# Changing a minibinder for HI_1724, residue by residue

The target was UPF0231 protein HI_1724 from Haemophilus influenzae.

Target sequence: MDFQFTHYQGNVSVKCSMEHIALANWFNTEVRSNSDKILTALSTAKSLIENQEKVLIGTEYTLFLNADEVMVRANNLAIESDEILEQDFHYYDEESLAFCGTQDFIHFLQSYVDFIA

Starting binder sequence: SIEYLIKEIKRILGKMKRMFRRMPGSPKKKEQAQKLLEEIEEIMDEADDEEELIKLVKKMKKFLRKMFKIFEKYRKERRQ

Modelled complex:
Amino acid sequence: MDFQFTHYQGNVSVKCSMEHIALANWFNTEVRSNSDKILTALSTAKSLIENQEKVLIGTEYTLFLNADEVMVRANNLAIESDEILEQDFHYYDEESLAFCGTQDFIHFLQSYVDFIA
Amino acid sequence: SIEYLIKEIKRILGKMKRMFRRMPGSPKKKEQAQKLLEEIEEIMDEADDEEELIKLVKKMKKFLRKMFKIFEKYRKERRQ
């Protein structure tokens, strides 16, 4: 998984390849230099054992973590409302869903911690 | 272009495969999912019409949304 952290307008932002745009969006919109969110995500990912899944619910993205893989999903994919069917042609796009290995996710978060150190 | 659409279909197909691995299901449902994935690959290989590929992309995106709704339903049931 390819990623690059940069300082931008007083925050840290990340760029990822097209496959992982949803992860970059989670980081850039949900985390935004919030150390509690990084520490929670990192400790959660490190604590997973076989056949265990943990969920980190955000305002725009939700992470589904198991010992092998992290799924990042935009919350608008999960909304089940008749109002959404009328207003919202929320179809999947590449910004809505990404997958990465749990060890890659840990490395990603640790790389952020190193970047701001 | 046809090449650009094929690349998009391949990316969506990869995400569908990963989503299927996370979904609980009987061996029969997993076989049905694999047959669907193979059918998509056949359409992609045989397509010579950009409109057909655009329709396939739209169907695949709608199917992913349905897959996620099913995934969430199973998670809620398991929490009981």

Every structure and effect described here was predicted by computer, and none was measured.

1. The first variant combined K15Y and F68W, and computed binding went down. In the starting binder, Lys15 on helix 1 hydrogen-bonded to the target's Tyr92 and Leu97 backbone, while Phe68 on helix 3 lay against the target's Phe64, Met71 and Arg73. The larger rings may have fitted poorly, but no reliable pose emerged and neither change could be singled out. The starting design remained the template.

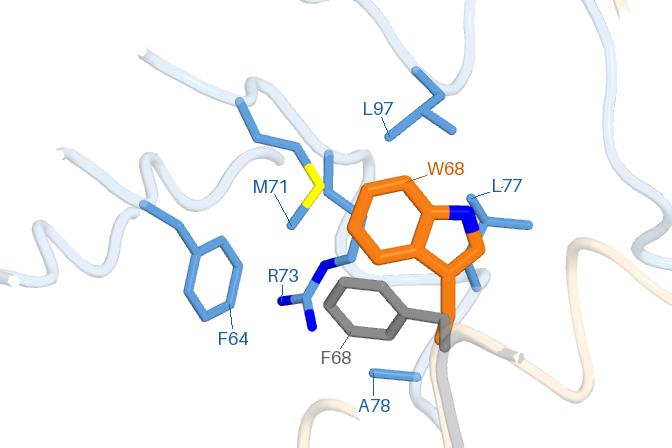
F68W, with the variant laid onto the earlier pose, showing the old side chain in gray, the new one in orange and target Phe64, Met71 and Arg73 in blue. Here and below, any dashes link polar atoms that lie close in one sampled model; only those that persist from model to model count as bonds in the text.

2. R65K left predicted affinity about level. On helix 3, the binder's Arg65 had only grazed the target's Leu77, Ile84 and Tyr91, and lysine settled against Tyr91. Swapping one long, positive side chain for another at a light contact seemed to matter little, and the template kept arginine.

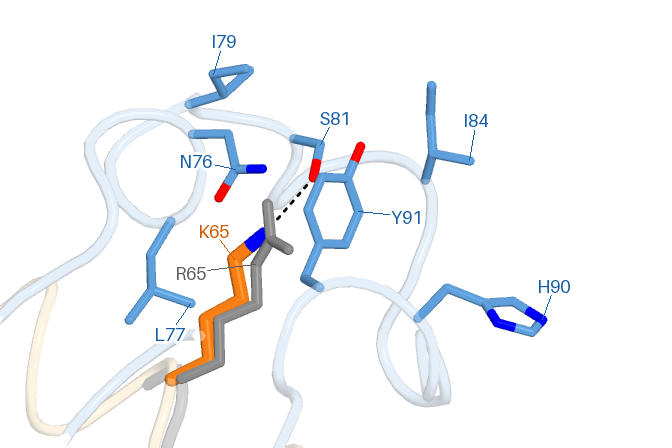
R65K beside target Leu77, Ile84 and Tyr91.

3. K15L on its own gave a poorer predicted binder. Leucine could in principle cover the target's Leu97 and Phe99 as lysine had, but it has no amino group to donate hydrogen bonds. This design may have depended on those bonds, though without a trustworthy pose that remained a guess. Lys15 stayed.

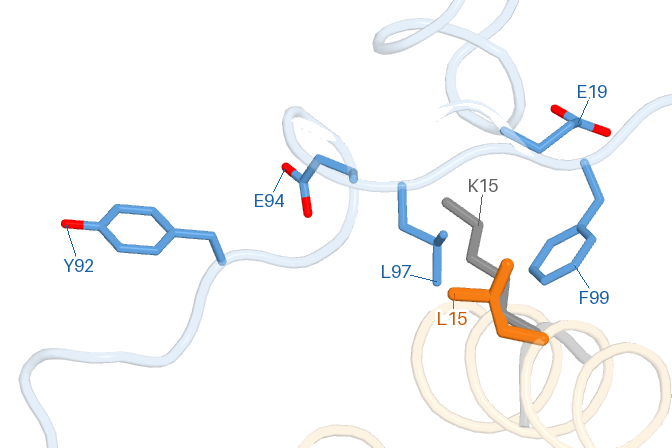
K15L near target Tyr92, Leu97 and Phe99.

4. Together, R22M and E72D were predicted to strengthen binding. On helix 1, the binder's Arg22 had formed salt bridges with the target's Glu53 and Glu69. Methionine gave these up and nestled against Phe64, Glu69, Met71 and Phe99, a largely hydrophobic patch that plausibly suits a flexible, uncharged side chain. On helix 3, the shorter Asp72 preserved the salt bridge to the target's Arg73. Either change could have been responsible, and both entered the template.

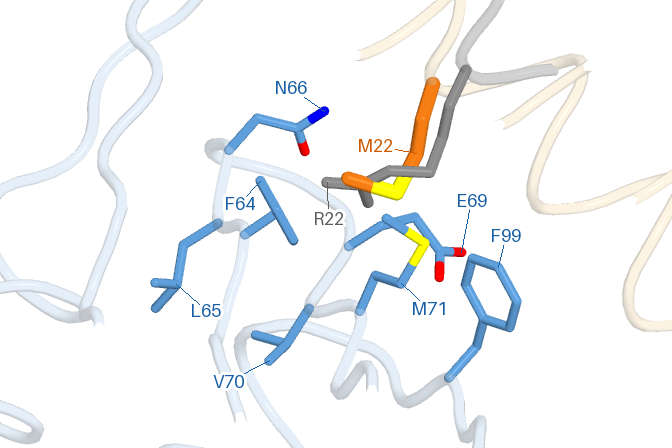
R22M among target Phe64, Glu69, Met71 and Phe99.

5. With F68L, predicted affinity rose. The template's Phe68 had rested on the target's Arg73, Leu77 and Leu97, whereas leucine sat against Met71 and Leu97. The binder's Arg18 also reached the target's Cys100, although Ile12 came away from the target's Tyr92. A compact, branched side chain may have fitted this hydrophobic spot better than a rigid ring. Leu68 was carried forward.

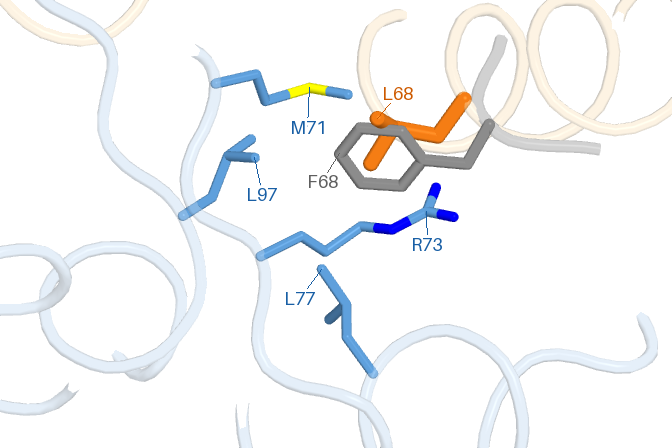
F68L with target Met71, Arg73, Leu77 and Leu97.

6. Pairing K61L with D72W brought a large predicted loss. Both sites lie on helix 3, where the binder's Lys61 had just brushed the target's Phe89 and Tyr91, and Asp72 had paired with the target's Arg73. Replacing that salt bridge with a bulky ring looked the likelier problem, but the changes were not separated and the model found no dependable pose. Both were dropped.

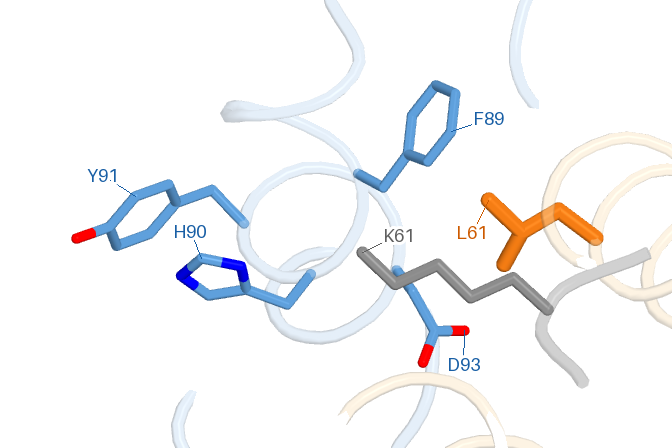
K61L near target Phe89 and Tyr91.

7. Computed binding held steady with M19F and L68M. At binder position 19 on helix 1, phenylalanine kept methionine's contact with the target's Phe99 but lost Met71. At position 68, methionine leaned toward the target's Arg73 and Leu77 instead of Met71 and Leu97. These hydrophobic swaps seemed to redistribute the packing without improving it, and the template was unchanged.

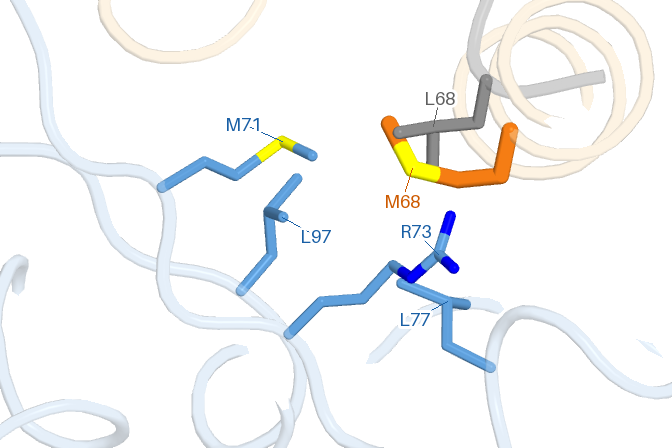
L68M with target Met71, Arg73, Leu77 and Leu97.

8. M19T with R78K made a better predicted binder. The small Thr19 made only glancing contact with the target's Met71 and Phe99, where methionine had packed against both. Near the end of helix 3, Lys78 retained arginine's salt bridge to the target's Glu53 and added a hydrogen bond to the Asn51 backbone. That bond may have helped, as may reduced bulk at position 19, but neither change was tested alone. This variant became the template.

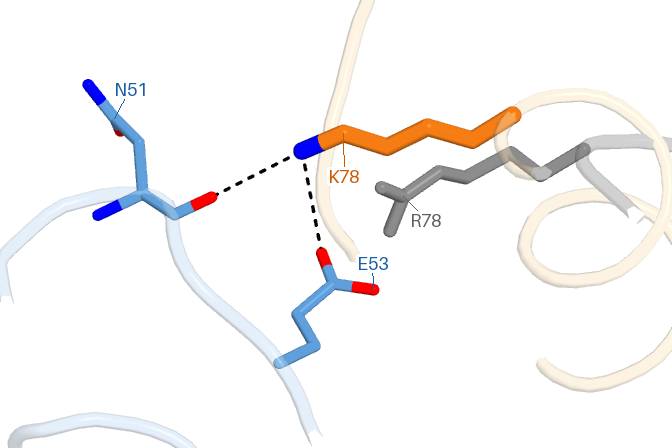
R78K beside target Asn51 and Glu53.

9. When K15L was combined with R75I, computed binding went down sharply. The binder's Leu15 touched the target's Asp93 and Phe99, having lost lysine's hydrogen bonds and its salt bridge to Glu94. On helix 3, Ile75 lay against the target's Thr62 and Phe64 but could not reproduce arginine's salt bridge to Glu53. The whole binder shifted, suggesting that at least one of the lost charges had helped position it. Neither change was kept.

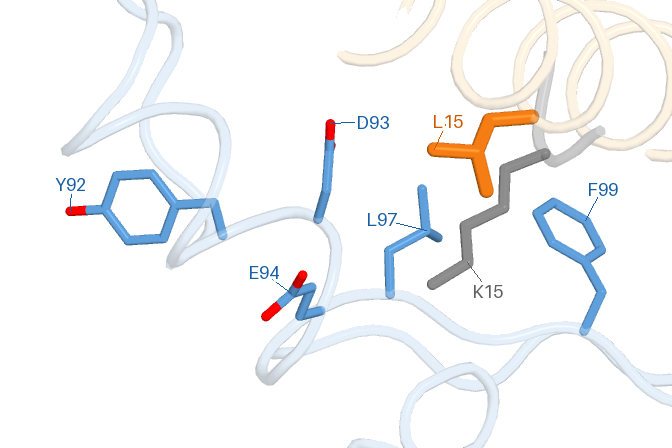
K15L with target Tyr92, Asp93, Glu94 and Phe99.

10. R11Y and K61R produced no clear change in predicted affinity. On helix 1, the binder's Tyr11 gave up arginine's salt bridge to the target's Glu94 and lay against Met18 and Glu19. Arg61 left the target's Phe89 and Tyr92, where lysine had rested, to form a salt bridge with Asp93. The changes could have offset each other, or each could have been harmless. The template stayed as it was.

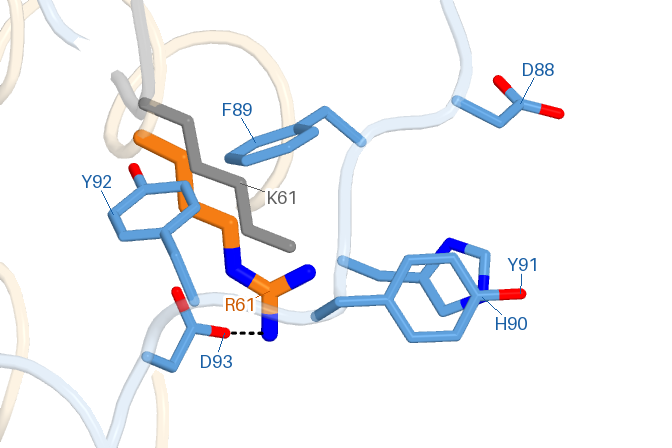
K61R near target Phe89, Tyr92 and Asp93.

11. The pair K62Y and R75H was predicted to weaken binding. On helix 3, Tyr62 traded lysine's salt bridge with the target's Glu86 for contact with Phe89. His75 still touched the target's Glu53 and Phe64, but histidine is shorter than arginine and mostly uncharged, and that salt bridge disappeared too. Weaker attraction to the acidic target was a plausible cause, though the share of each change was unclear. Both were set aside.

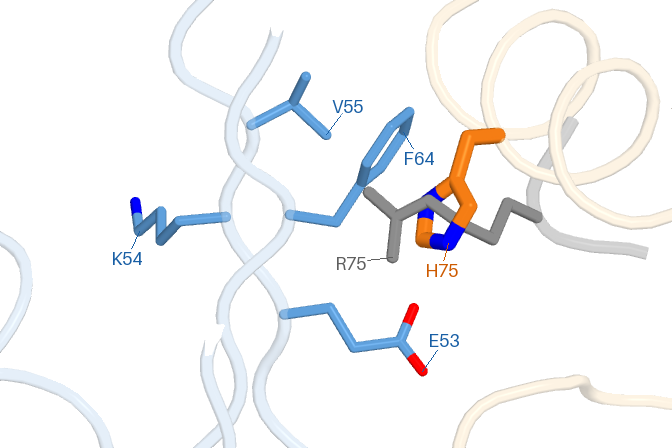
R75H beside target Glu53 and Phe64.

12. R75I by itself made predicted affinity fall steeply. Isoleucine lay against the target's Thr62, Phe64 and Asn75, with no charge to offer Glu53. The binder shifted again, and its Lys62 and Leu68 lost the target's Glu86 and Met71, respectively. This change alone was therefore enough for a loss like that of variant 9, suggesting that the bridge to Glu53 helped hold helix 3 in place. The template kept Arg75.

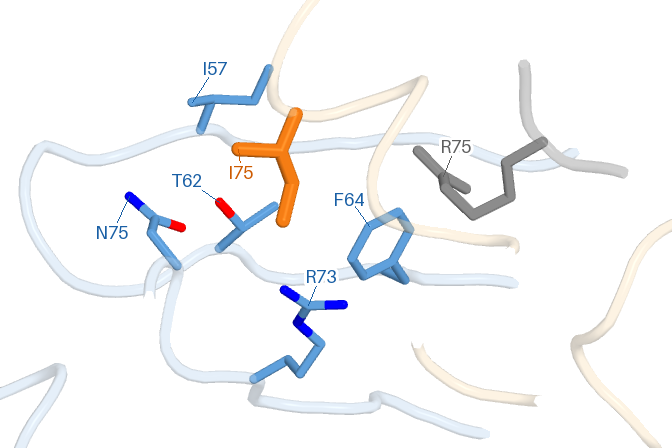
R75I near target Thr62, Phe64 and Asn75, with the old binder laid onto the new pose.

13. P24A together with F71Q gave a much poorer predicted binder. Pro24, in a binder loop, had been in only faint contact with the target's Glu53, while Phe71 on helix 3 had covered the target's Phe64 and Met71. A polar glutamine probably suited that hydrophobic surface badly, although removing proline could also have loosened the loop. No convincing pose was available to settle the question, and neither change was adopted.

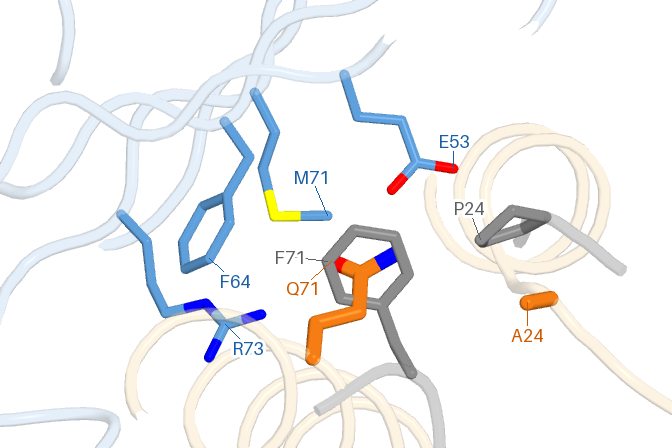
F71Q and P24A near target Glu53, Phe64 and Met71, with the variant laid onto the earlier pose.

14. K15L, made alone on the current template, left computed binding essentially unchanged. Leucine stayed against the target's Leu97 and Phe99 while giving up the hydrogen bonds and the salt bridge to Glu94. The same change had been a predicted loss in variant 3, so the intervening changes may have made the binder less reliant on these polar contacts. The result also pointed to R75I as the main cause of the loss in variant 9. Lys15 was retained.

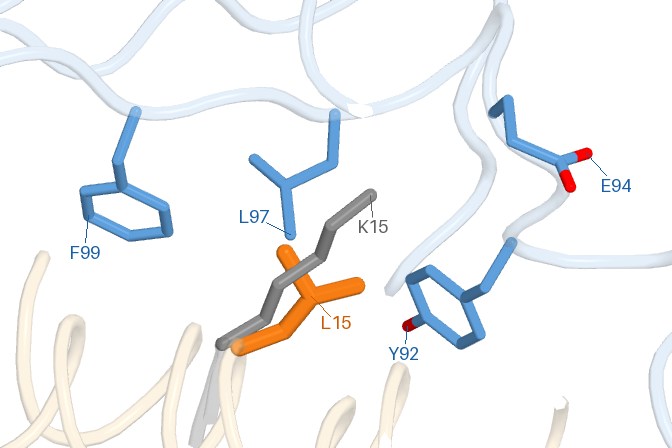
K15L with target Tyr92, Glu94, Leu97 and Phe99.

15. K61Y was neither a predicted gain nor a loss. Tyrosine touched the target's Asp93 instead of Phe89 and Tyr92, and the binder's Lys15 picked up a salt bridge to Asp93. Position 61, which faces a target loop, appeared to accept different side chains without benefiting from them. It remained lysine in the template.

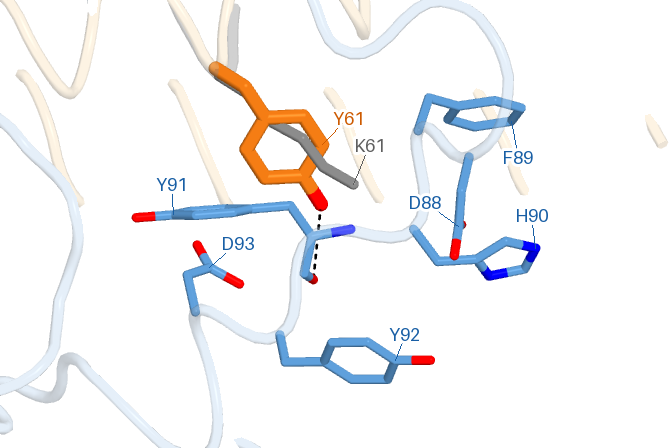
K61Y near target Phe89, Tyr92 and Asp93.

16. Predicted affinity hardly moved with R11Y alone. As in variant 10, tyrosine exchanged the salt bridge to the target's Glu94 for contact with Met18 and Glu19, and this time the binder's Lys62 also lost its bridge to the target's Glu86. Both bridges seemed dispensable here, or else the ring's packing made up for them. The change was not carried forward.

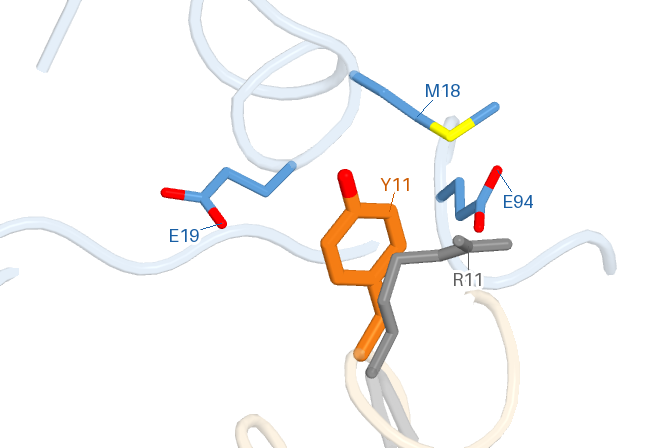
R11Y beside target Met18, Glu19 and Glu94.

The best design overall was variant 8, carrying M19T, R22M, F68L, E72D and R78K. It was a far better predicted binder than the starting design, and its interface was modelled with confidence.

Final binder sequence: SIEYLIKEIKRILGKMKRTFRMMPGSPKKKEQAQKLLEEIEEIMDEADDEEELIKLVKKMKKFLRKMLKIFDKYRKEKRQ

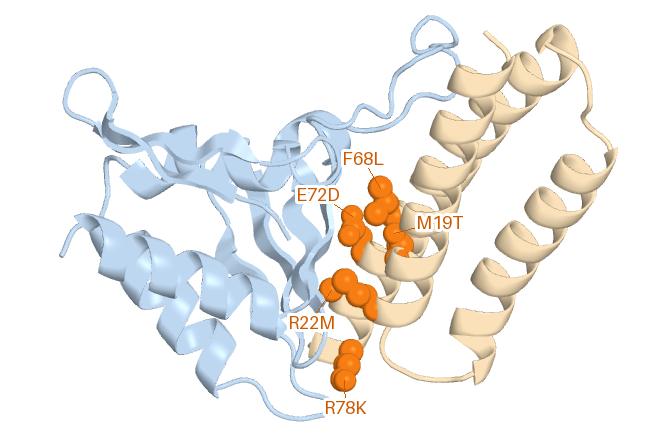
The final complex, with the target in pale blue, the binder in pale orange and the side chains that differ from the start as orange spheres.

For this target, the predictions favored hydrophobic side chains over the strand residues Phe64, Met71, Leu97 and Phe99. The binder supplied these with Met22, Leu64, Leu68 and Phe71. Extra bulk showed no advantage: leucine outperformed phenylalanine at position 68, and a small threonine at 19 was part of a predicted gain.

Around that patch, the predictions favored complementary charges. The clearest case was the binder's Arg75, long enough to lie on the target's Phe64 while pairing with Glu53. The binder's Lys78 also met Glu53, and its Arg18 and Asp72 paired with the target's Glu69 and Arg73. Binder positions 11, 61 and 65 tolerated some substitutions, while Lys15 could give way to leucine in the improved template but not in the starting design.

The main thing the predictions advised against was removing the positive charge at position 75. Tryptophan at 68 or 72 and glutamine at 71 also deserve caution, although each appeared only alongside another change in a predicted loss.